Scientist: The starting design is a nanobody against a FeoA-like ferrous iron transporter protein from an unclassified Helicobacter.

Target: MTLINAVHGKYYKIDKIDTKNQELINRFMSLGVYEGTVVTPAFETSLKQTYSVYIDGMQVALRRSEAKIIYIEEVVGEAVDNA

Nanobody: QVQLQESGGGLVQAGGSLRLSCVASGRTASTDNMVWFRQAPGKERKFVAAIFRRGTYYAESVKGRFTISRDNAKNTVHLQMNSLKPEDTAVYYCHSMIPEEYRGYWGKGTQVTVSS

Predicted starting complex, target first:
């Protein structure tokens, strides 16, 4: 599944980003959007051109075209304590 | 918690080489993903190179000159920097997102200075 399918109130780990576009890769890295990143939708989703997620407590806005290439898997099971 | 520590910075003449290291320590530390950024004075922090399970990525300005590699036995990632230019002068930081902790960690940075 991709980020456009993410459900508000759930947490997801980025599995892969499916692009060879160097400019997009640079943008994603600068935003903290990369493999292993945990994201959660900032709002309940609707069919919109902008998708807002939280990464490490910061809100990041992505275009629908960007969210469509970010492959995610749901984080299930126990929460890890944060110090 | 995870701690990231950079080392290997210093002063070098243009055309020279340096090898940076980022050591990850702590209960959930790993080198599954590690990203190098750099920040020149008065400028925004910029992506340099990344290593993930699926591959490596480089900023266009460093392709062919920098090589990122991983040493899992030591929980360390290296950045080999060759053909250094004055434009490479910056503080270099490593960063890693730790999925088990739902957050990322930054190192404290290591200064690289390239003189003409």
């Amino acid at each position: 599944m991709t980020l456009i399918n993410a459900v508000h109130g759930k947490y997801y780990k980025i599995d892969k980003i499916d692009t060879k576009n160097q400019e997009l890769i640079n943008r994603f890295m600068s935003l903290g959007v990369y493999e292993g990143t945990v994201v959660t939708p900032a709002f309940e989703t609707s069919l919109k051109q902008t998708y807002s997620v939280y990464i490490d407590g910061m809100q990041v806005a992505l275009r629908r075209s960007e969210a469509k290439i970010i492959y995610i898997e749901e984080v299930v099971g126990e929460a890890v304590d944060n110090a | 918690q995870v701690q990231l520590q950079e080392s290997g910075g210093g002063l070098v003449q243009a055309g020279g080489s340096l090898r940076l290291s980022c050591v990850a320590s702590g209960r959930t530390a790993s080198t599954d993903n590690m990203v190098w950024f750099r920040q020149a004075p008065g400028k925004e922090r910029k992506f340099v190179a990344a290593i993930f399970r699926r591959g490596t990525y480089y900023a266009e300005s460093v392709k062919g000159r920098f090589t990122i590699s991983r040493d899992n036995a030591k929980n360390t990632v290296h950045l080999q920097m060759n053909s250094l230019k004055p434009e490479d002068t910056a503080v270099y930081y490593c960063h890693s997102m730790i999925p088990e902790e739902y957050r990322g960690y930054w190192g404290k940075g290591t200064q690289v200075t390239v003189s003409s």

With each chain numbered sequentially, how does it sit?

Colleague: All structures and outcomes here are computed; no binder has been made or measured. The nanobody's Phe37, Phe47, Ala50, Phe52 and Tyr57 gather around Met29, on a target helix. Its Asn33, Val35, Phe52, His95 and Met97 surround Tyr34, on a target loop. CDR2 also reaches the target's Asp15 and Glu35, while CDR3 extends over the strand carrying Thr37 and Val38.

Scientist: Each variant is compared with the baseline, the best design so far. What does the nanobody substitution Phe52Lys do?

Colleague: It is expected to hurt. In CDR2, Phe52 lies against the target's Met29, Tyr34 and Glu35; with lysine, no reliable pose emerges. A flexible, charged chain probably covers the methionine and tyrosine poorly.

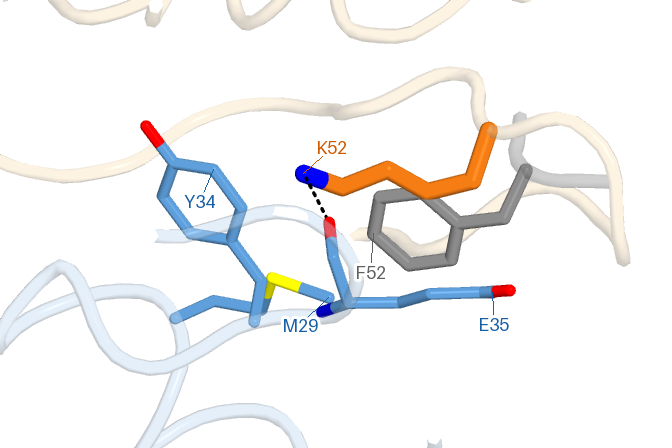
Phe52Lys beside Met29, Tyr34 and Glu35, with the old side chain gray, the new one orange and target residues blue. Dashes in these pictures mark polar contacts in a single prediction; some don't hold up in repeat predictions, and the text doesn't count them.

Scientist: And Arg54Gly, also in CDR2?

Colleague: That is expected to hurt too. Arg54 forms salt bridges with the target's Asp15 and Glu35, hydrogen-bonds to Asp15's backbone and touches Lys16. Glycine leaves the pose uncertain, plausibly because nothing now pairs with those acids.

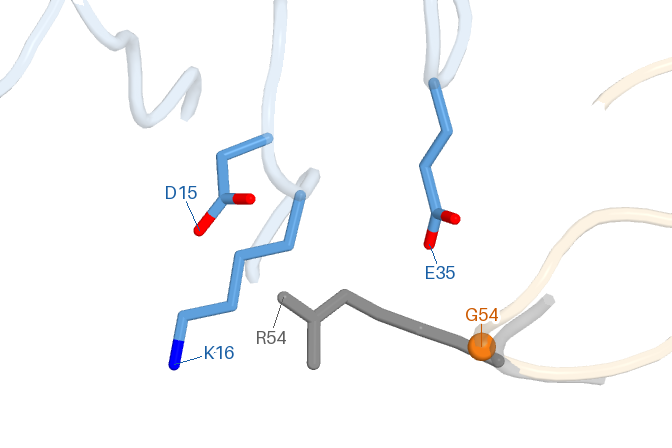
Arg54Gly with the target's Asp15, Lys16 and Glu35.

Scientist: What about Phe52Gly?

Colleague: Expect it to hurt. The complex cannot be placed reliably, and removing the ring presumably leaves a gap over the target's Met29 and Tyr34.

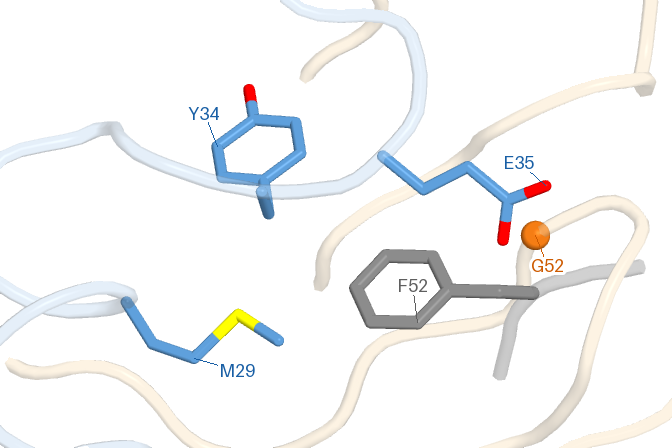
Phe52Gly with the target's Met29, Tyr34 and Glu35.

Scientist: How does Pro99Phe fare, in CDR3?

Colleague: It is expected to help, and joins the baseline. Proline touches the target's Lys13 and Gly36. Phenylalanine keeps Lys13 and trades Gly36 for Val38 and Val75, so the larger ring likely buries more hydrophobic surface. The nanobody's Phe37 also picks up the target's Ser30.

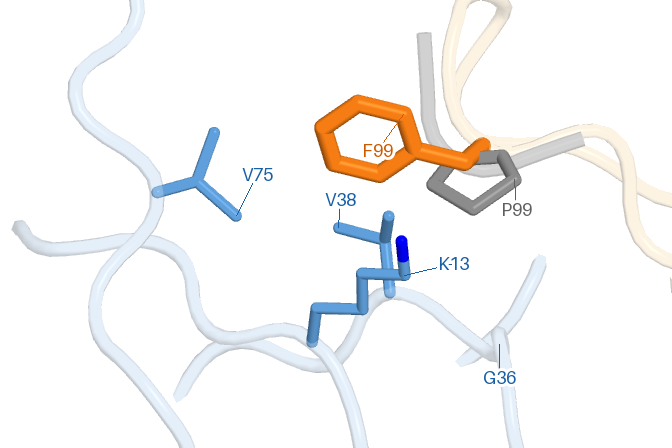
Pro99Phe with the target's Lys13, Gly36, Val38 and Val75.

Scientist: What happens with Asn33Asp, in CDR1?

Colleague: It is expected to hurt badly. Asn33 rests against the target's Tyr34, whereas aspartate yields no dependable pose. The shapes are similar, so charge is the likely cause, with the target's Glu35 nearby.

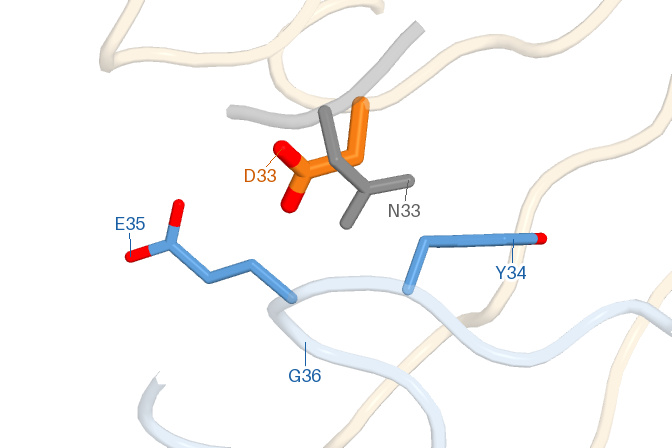
Asn33Asp with the target's Tyr34, Glu35 and Gly36.

Scientist: And Met97Tyr, in CDR3?

Colleague: This one is expected to help, so Tyr97 is carried forward with Phe99. Methionine touches the target's Gly32, Tyr34 and Thr37, and its backbone hydrogen-bonds to Tyr34. Tyrosine preserves that bond and exchanges Gly32 for Val38, suggesting a broad ring fits the strand better. The nanobody's Tyr102 does lose touch with the target's Tyr11.

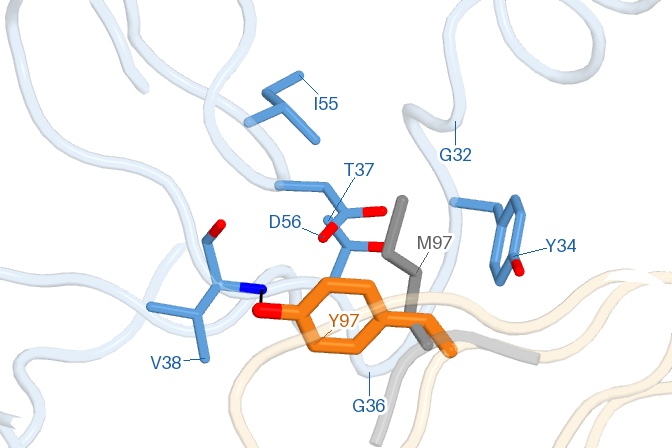
Met97Tyr with target residues including Gly32, Tyr34, Thr37 and Val38.

Scientist: What about its neighbor, Ser96Arg?

Colleague: That is expected to hurt considerably. Serine only grazes the target's Tyr34, and arginine finds no stable partner. The nanobody's Tyr102 regains Tyr11, but its Asn33 and His95 stop packing against Tyr34, and its Phe37 leaves Ser30. The bulky newcomer may disturb the surrounding interface.

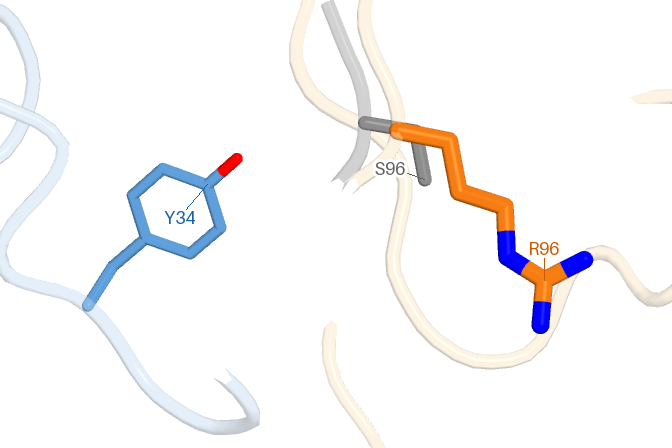
Ser96Arg with the target's Tyr34.

Scientist: How does Phe52His compare?

Colleague: It is expected to hurt a great deal, and the pose becomes unreliable. Histidine is aromatic but smaller and more polar, probably a poor cover for the target's Met29 and Tyr34.

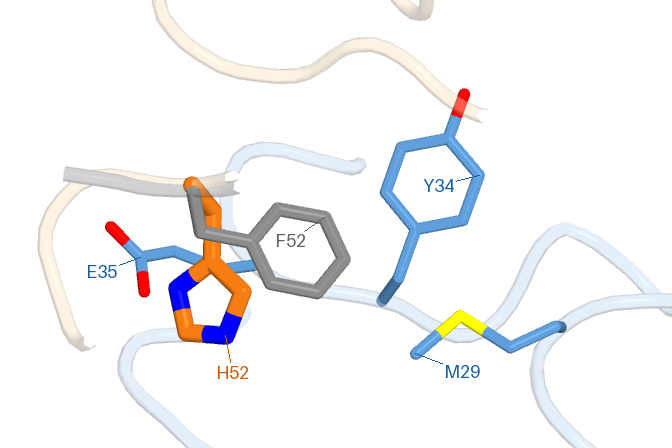
Phe52His, laid onto the earlier design's pose, with the target's Met29, Tyr34 and Glu35.

Scientist: And Tyr97Arg?

Colleague: Expect it to hurt severely. Tyr97 spans the target's Tyr34, Thr37 and Val38; with arginine, no clear binding arrangement appears. That uncharged patch may offer little compensation for burying a charge.

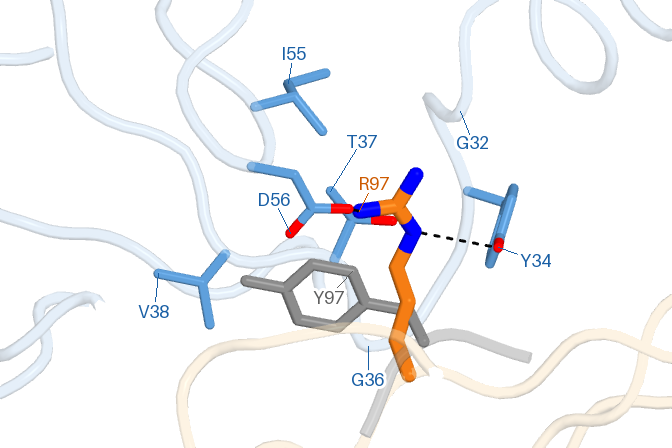
Tyr97Arg with target residues including Tyr34, Thr37 and Val38.

Scientist: What does Tyr97Pro do?

Colleague: It too is expected to hurt badly, leaving the docking unresolved. Proline lacks tyrosine's reach and has no backbone NH, so it could compromise both the packing and the hydrogen bond to the target's Tyr34.

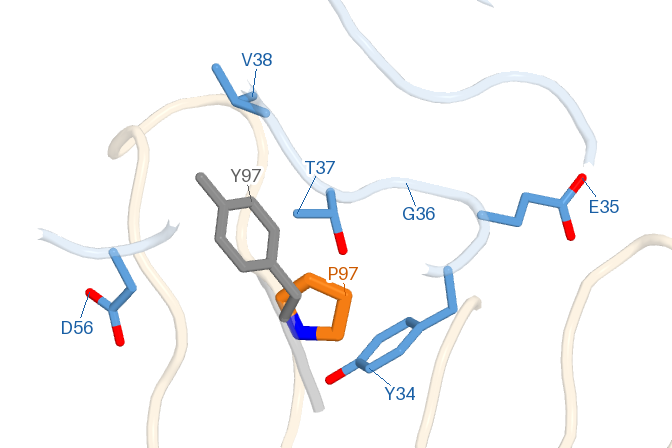
Tyr97Pro with target residues including Tyr34, Thr37 and Val38.

Scientist: What about Phe52Trp?

Colleague: That is expected to hurt substantially. Without a trustworthy pose the cause is uncertain, but the double ring may be too large for the space beside the target's Met29, Tyr34 and Glu35.

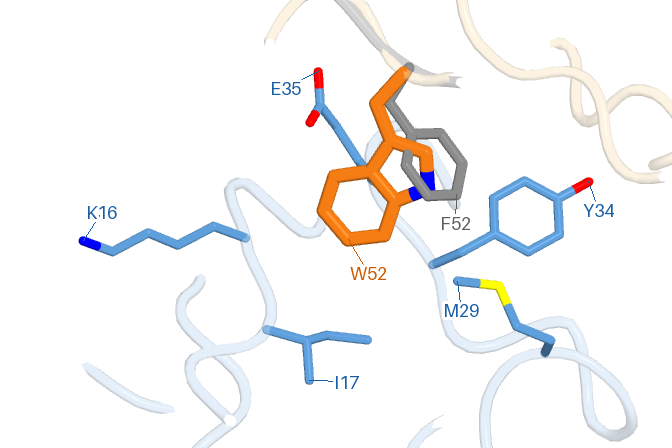
Phe52Trp, laid onto the earlier design's pose, with target residues including Met29, Tyr34 and Glu35.

Scientist: And Tyr97Gln?

Colleague: It is expected to hurt heavily, and no pose stands out. Glutamine is about as long as the original methionine, so its polar tip may be what suits the target's Tyr34 and Val38 poorly.

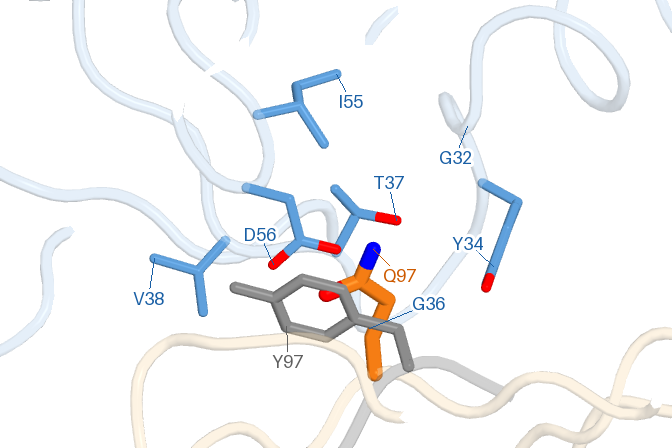
Tyr97Gln with target residues including Tyr34, Thr37 and Val38.

Scientist: How does Phe52Ile fare?

Colleague: Expect it to hurt a lot. Isoleucine only brushes the target's Met29, Tyr34 and Glu35. There are gains elsewhere, including a salt bridge from the nanobody's Arg53 to Glu35, but its Phe37 and His95 no longer press against Met29 and Tyr34, respectively. Hydrophobicity without phenylalanine's shape seems insufficient.

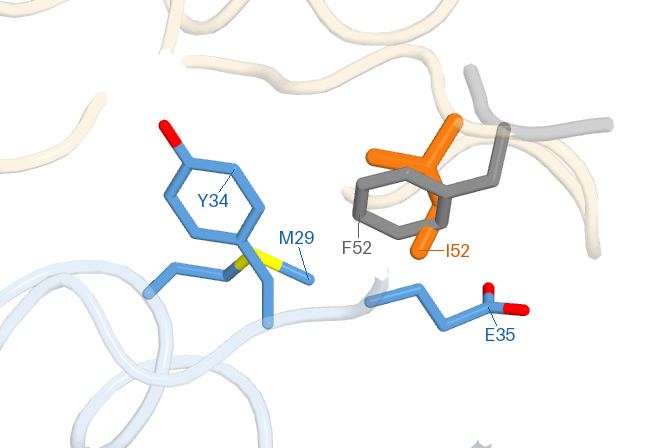
Phe52Ile with the target's Met29, Tyr34 and Glu35.

Scientist: What about Tyr102Arg, further along CDR3?

Colleague: It is expected to make little difference, so the baseline stays. Tyrosine contacts the target's Val38 and Val80. Arginine keeps Val38 and hydrogen-bonds to the backbone of Ala79, which may offset the lost packing.

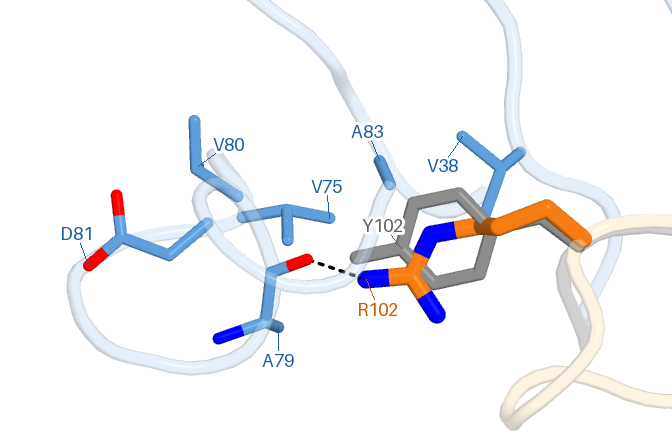
Tyr102Arg with target residues including Val38, Ala79 and Val80.

Scientist: And Tyr97Asp?

Colleague: That is expected to hurt sharply, with no convincing pose. Aspartate is probably too short to cover the target's Thr37 and Val38, and brings negative charge near its Asp56.

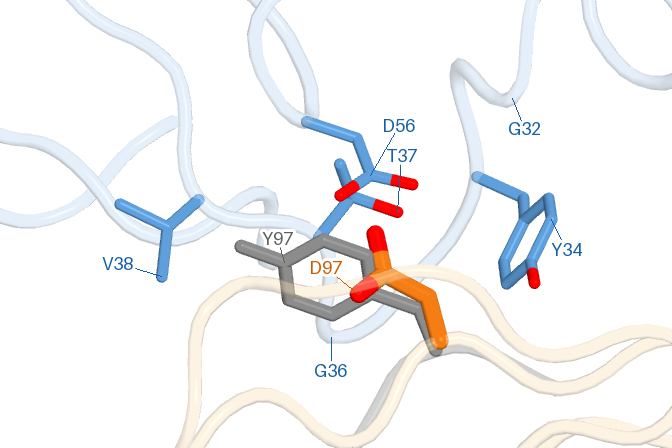
Tyr97Asp, laid onto the earlier design's pose, with target residues including Thr37, Val38 and Asp56.

Scientist: What happens with Asn33Lys?

Colleague: It is expected to hurt greatly. Lysine gives up asparagine's contact with the target's Tyr34 and lies along Glu35 and Gly36 without forming a salt bridge. The nanobody's Tyr102 gains contact with the target's Ala79, including a hydrogen bond, apparently too little to compensate. With both charges faring poorly, position 33 seems to prefer a compact, neutral residue.

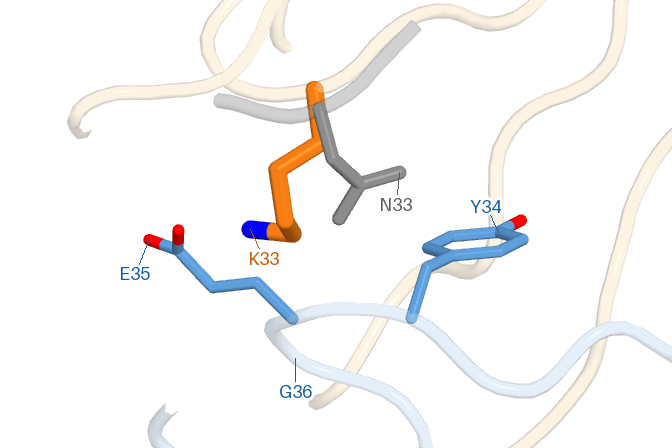
Asn33Lys with the target's Tyr34, Glu35 and Gly36.

Scientist: How about Tyr97Ile?

Colleague: Expect that to hurt badly; the nanobody's placement becomes doubtful. Isoleucine is hydrophobic, but short and branched, and may not stretch across the target's Tyr34 and Thr37 as methionine and tyrosine do.

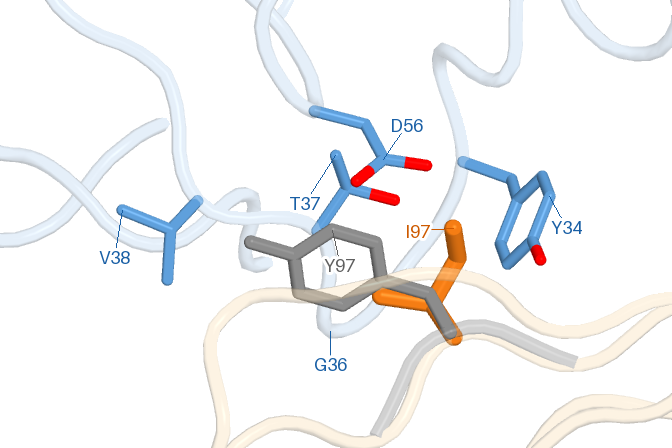
Tyr97Ile with target residues including Tyr34, Thr37 and Val38.

Scientist: And Tyr97Ser?

Colleague: It is likewise expected to hurt severely, giving no settled pose. Serine keeps a hydroxyl but lacks the ring, presumably leaving the target's Thr37 and Val38 uncovered.

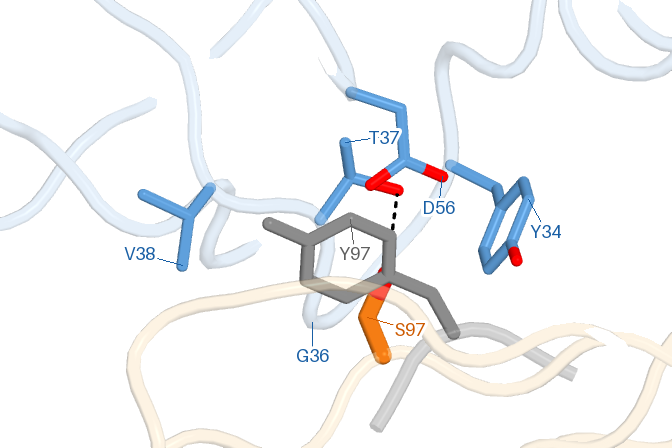
Tyr97Ser with target residues including Tyr34, Thr37 and Val38.

Scientist: What does Tyr102Phe do?

Colleague: It is expected to help, and enters the baseline. Tyrosine touches the target's Val38 and Val80; phenylalanine keeps Val38 and swaps Val80 for Tyr11, Ala79 and Ala83. Losing the hydroxyl may let the ring settle among these largely nonpolar side chains.

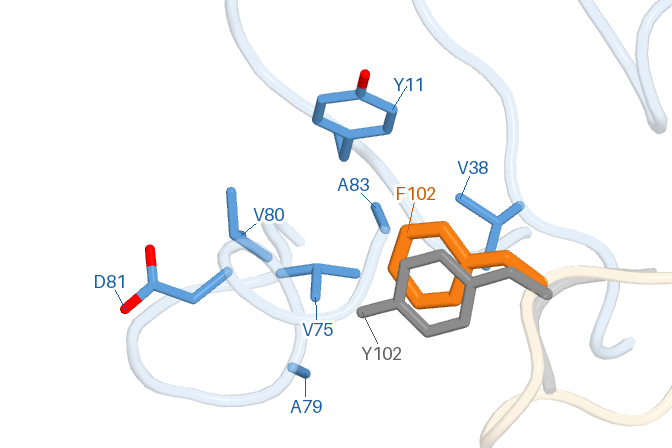
Tyr102Phe with target residues including Tyr11, Val38, Ala79 and Ala83.

Scientist: Which design is best overall?

Colleague: The one combining Pro99Phe, Met97Tyr and Tyr102Phe: QVQLQESGGGLVQAGGSLRLSCVASGRTASTDNMVWFRQAPGKERKFVAAIFRRGTYYAESVKGRFTISRDNAKNTVHLQMNSLKPEDTAVYYCHSYIFEEFRGYWGKGTQVTVSS

It is predicted to bind far better than the start, though confidence in its interface is only moderate. Each new ring touches the target's Val38, and Tyr97 also hydrogen-bonds to that residue's backbone.

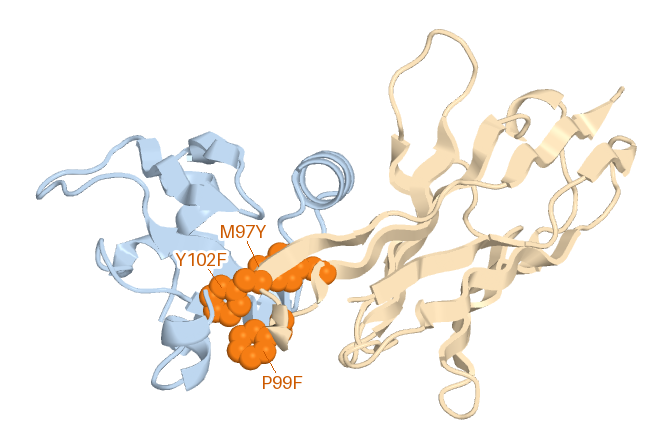
The whole final complex, with the target pale blue, the nanobody pale orange and side chains that differ from the start as orange spheres.

Scientist: So what does this target want from a binder?

Colleague: The predictions favor close coverage of the target's Met29 and Tyr34, with aromatic rings around its Val38. On the nanobody, that means phenylalanine at 52, tyrosine at 97 and phenylalanine at 99 and 102, though 102 also tolerates tyrosine or arginine. They favor keeping Arg54 beside the target's Asp15 and Glu35, neutral Asn33 against its Tyr34, and small Ser96. They disfavor charge at 33, arginine at 96, glycine at 54, charged, short or polar aliphatic side chains at 97, and every replacement tried at 52, even other aromatics.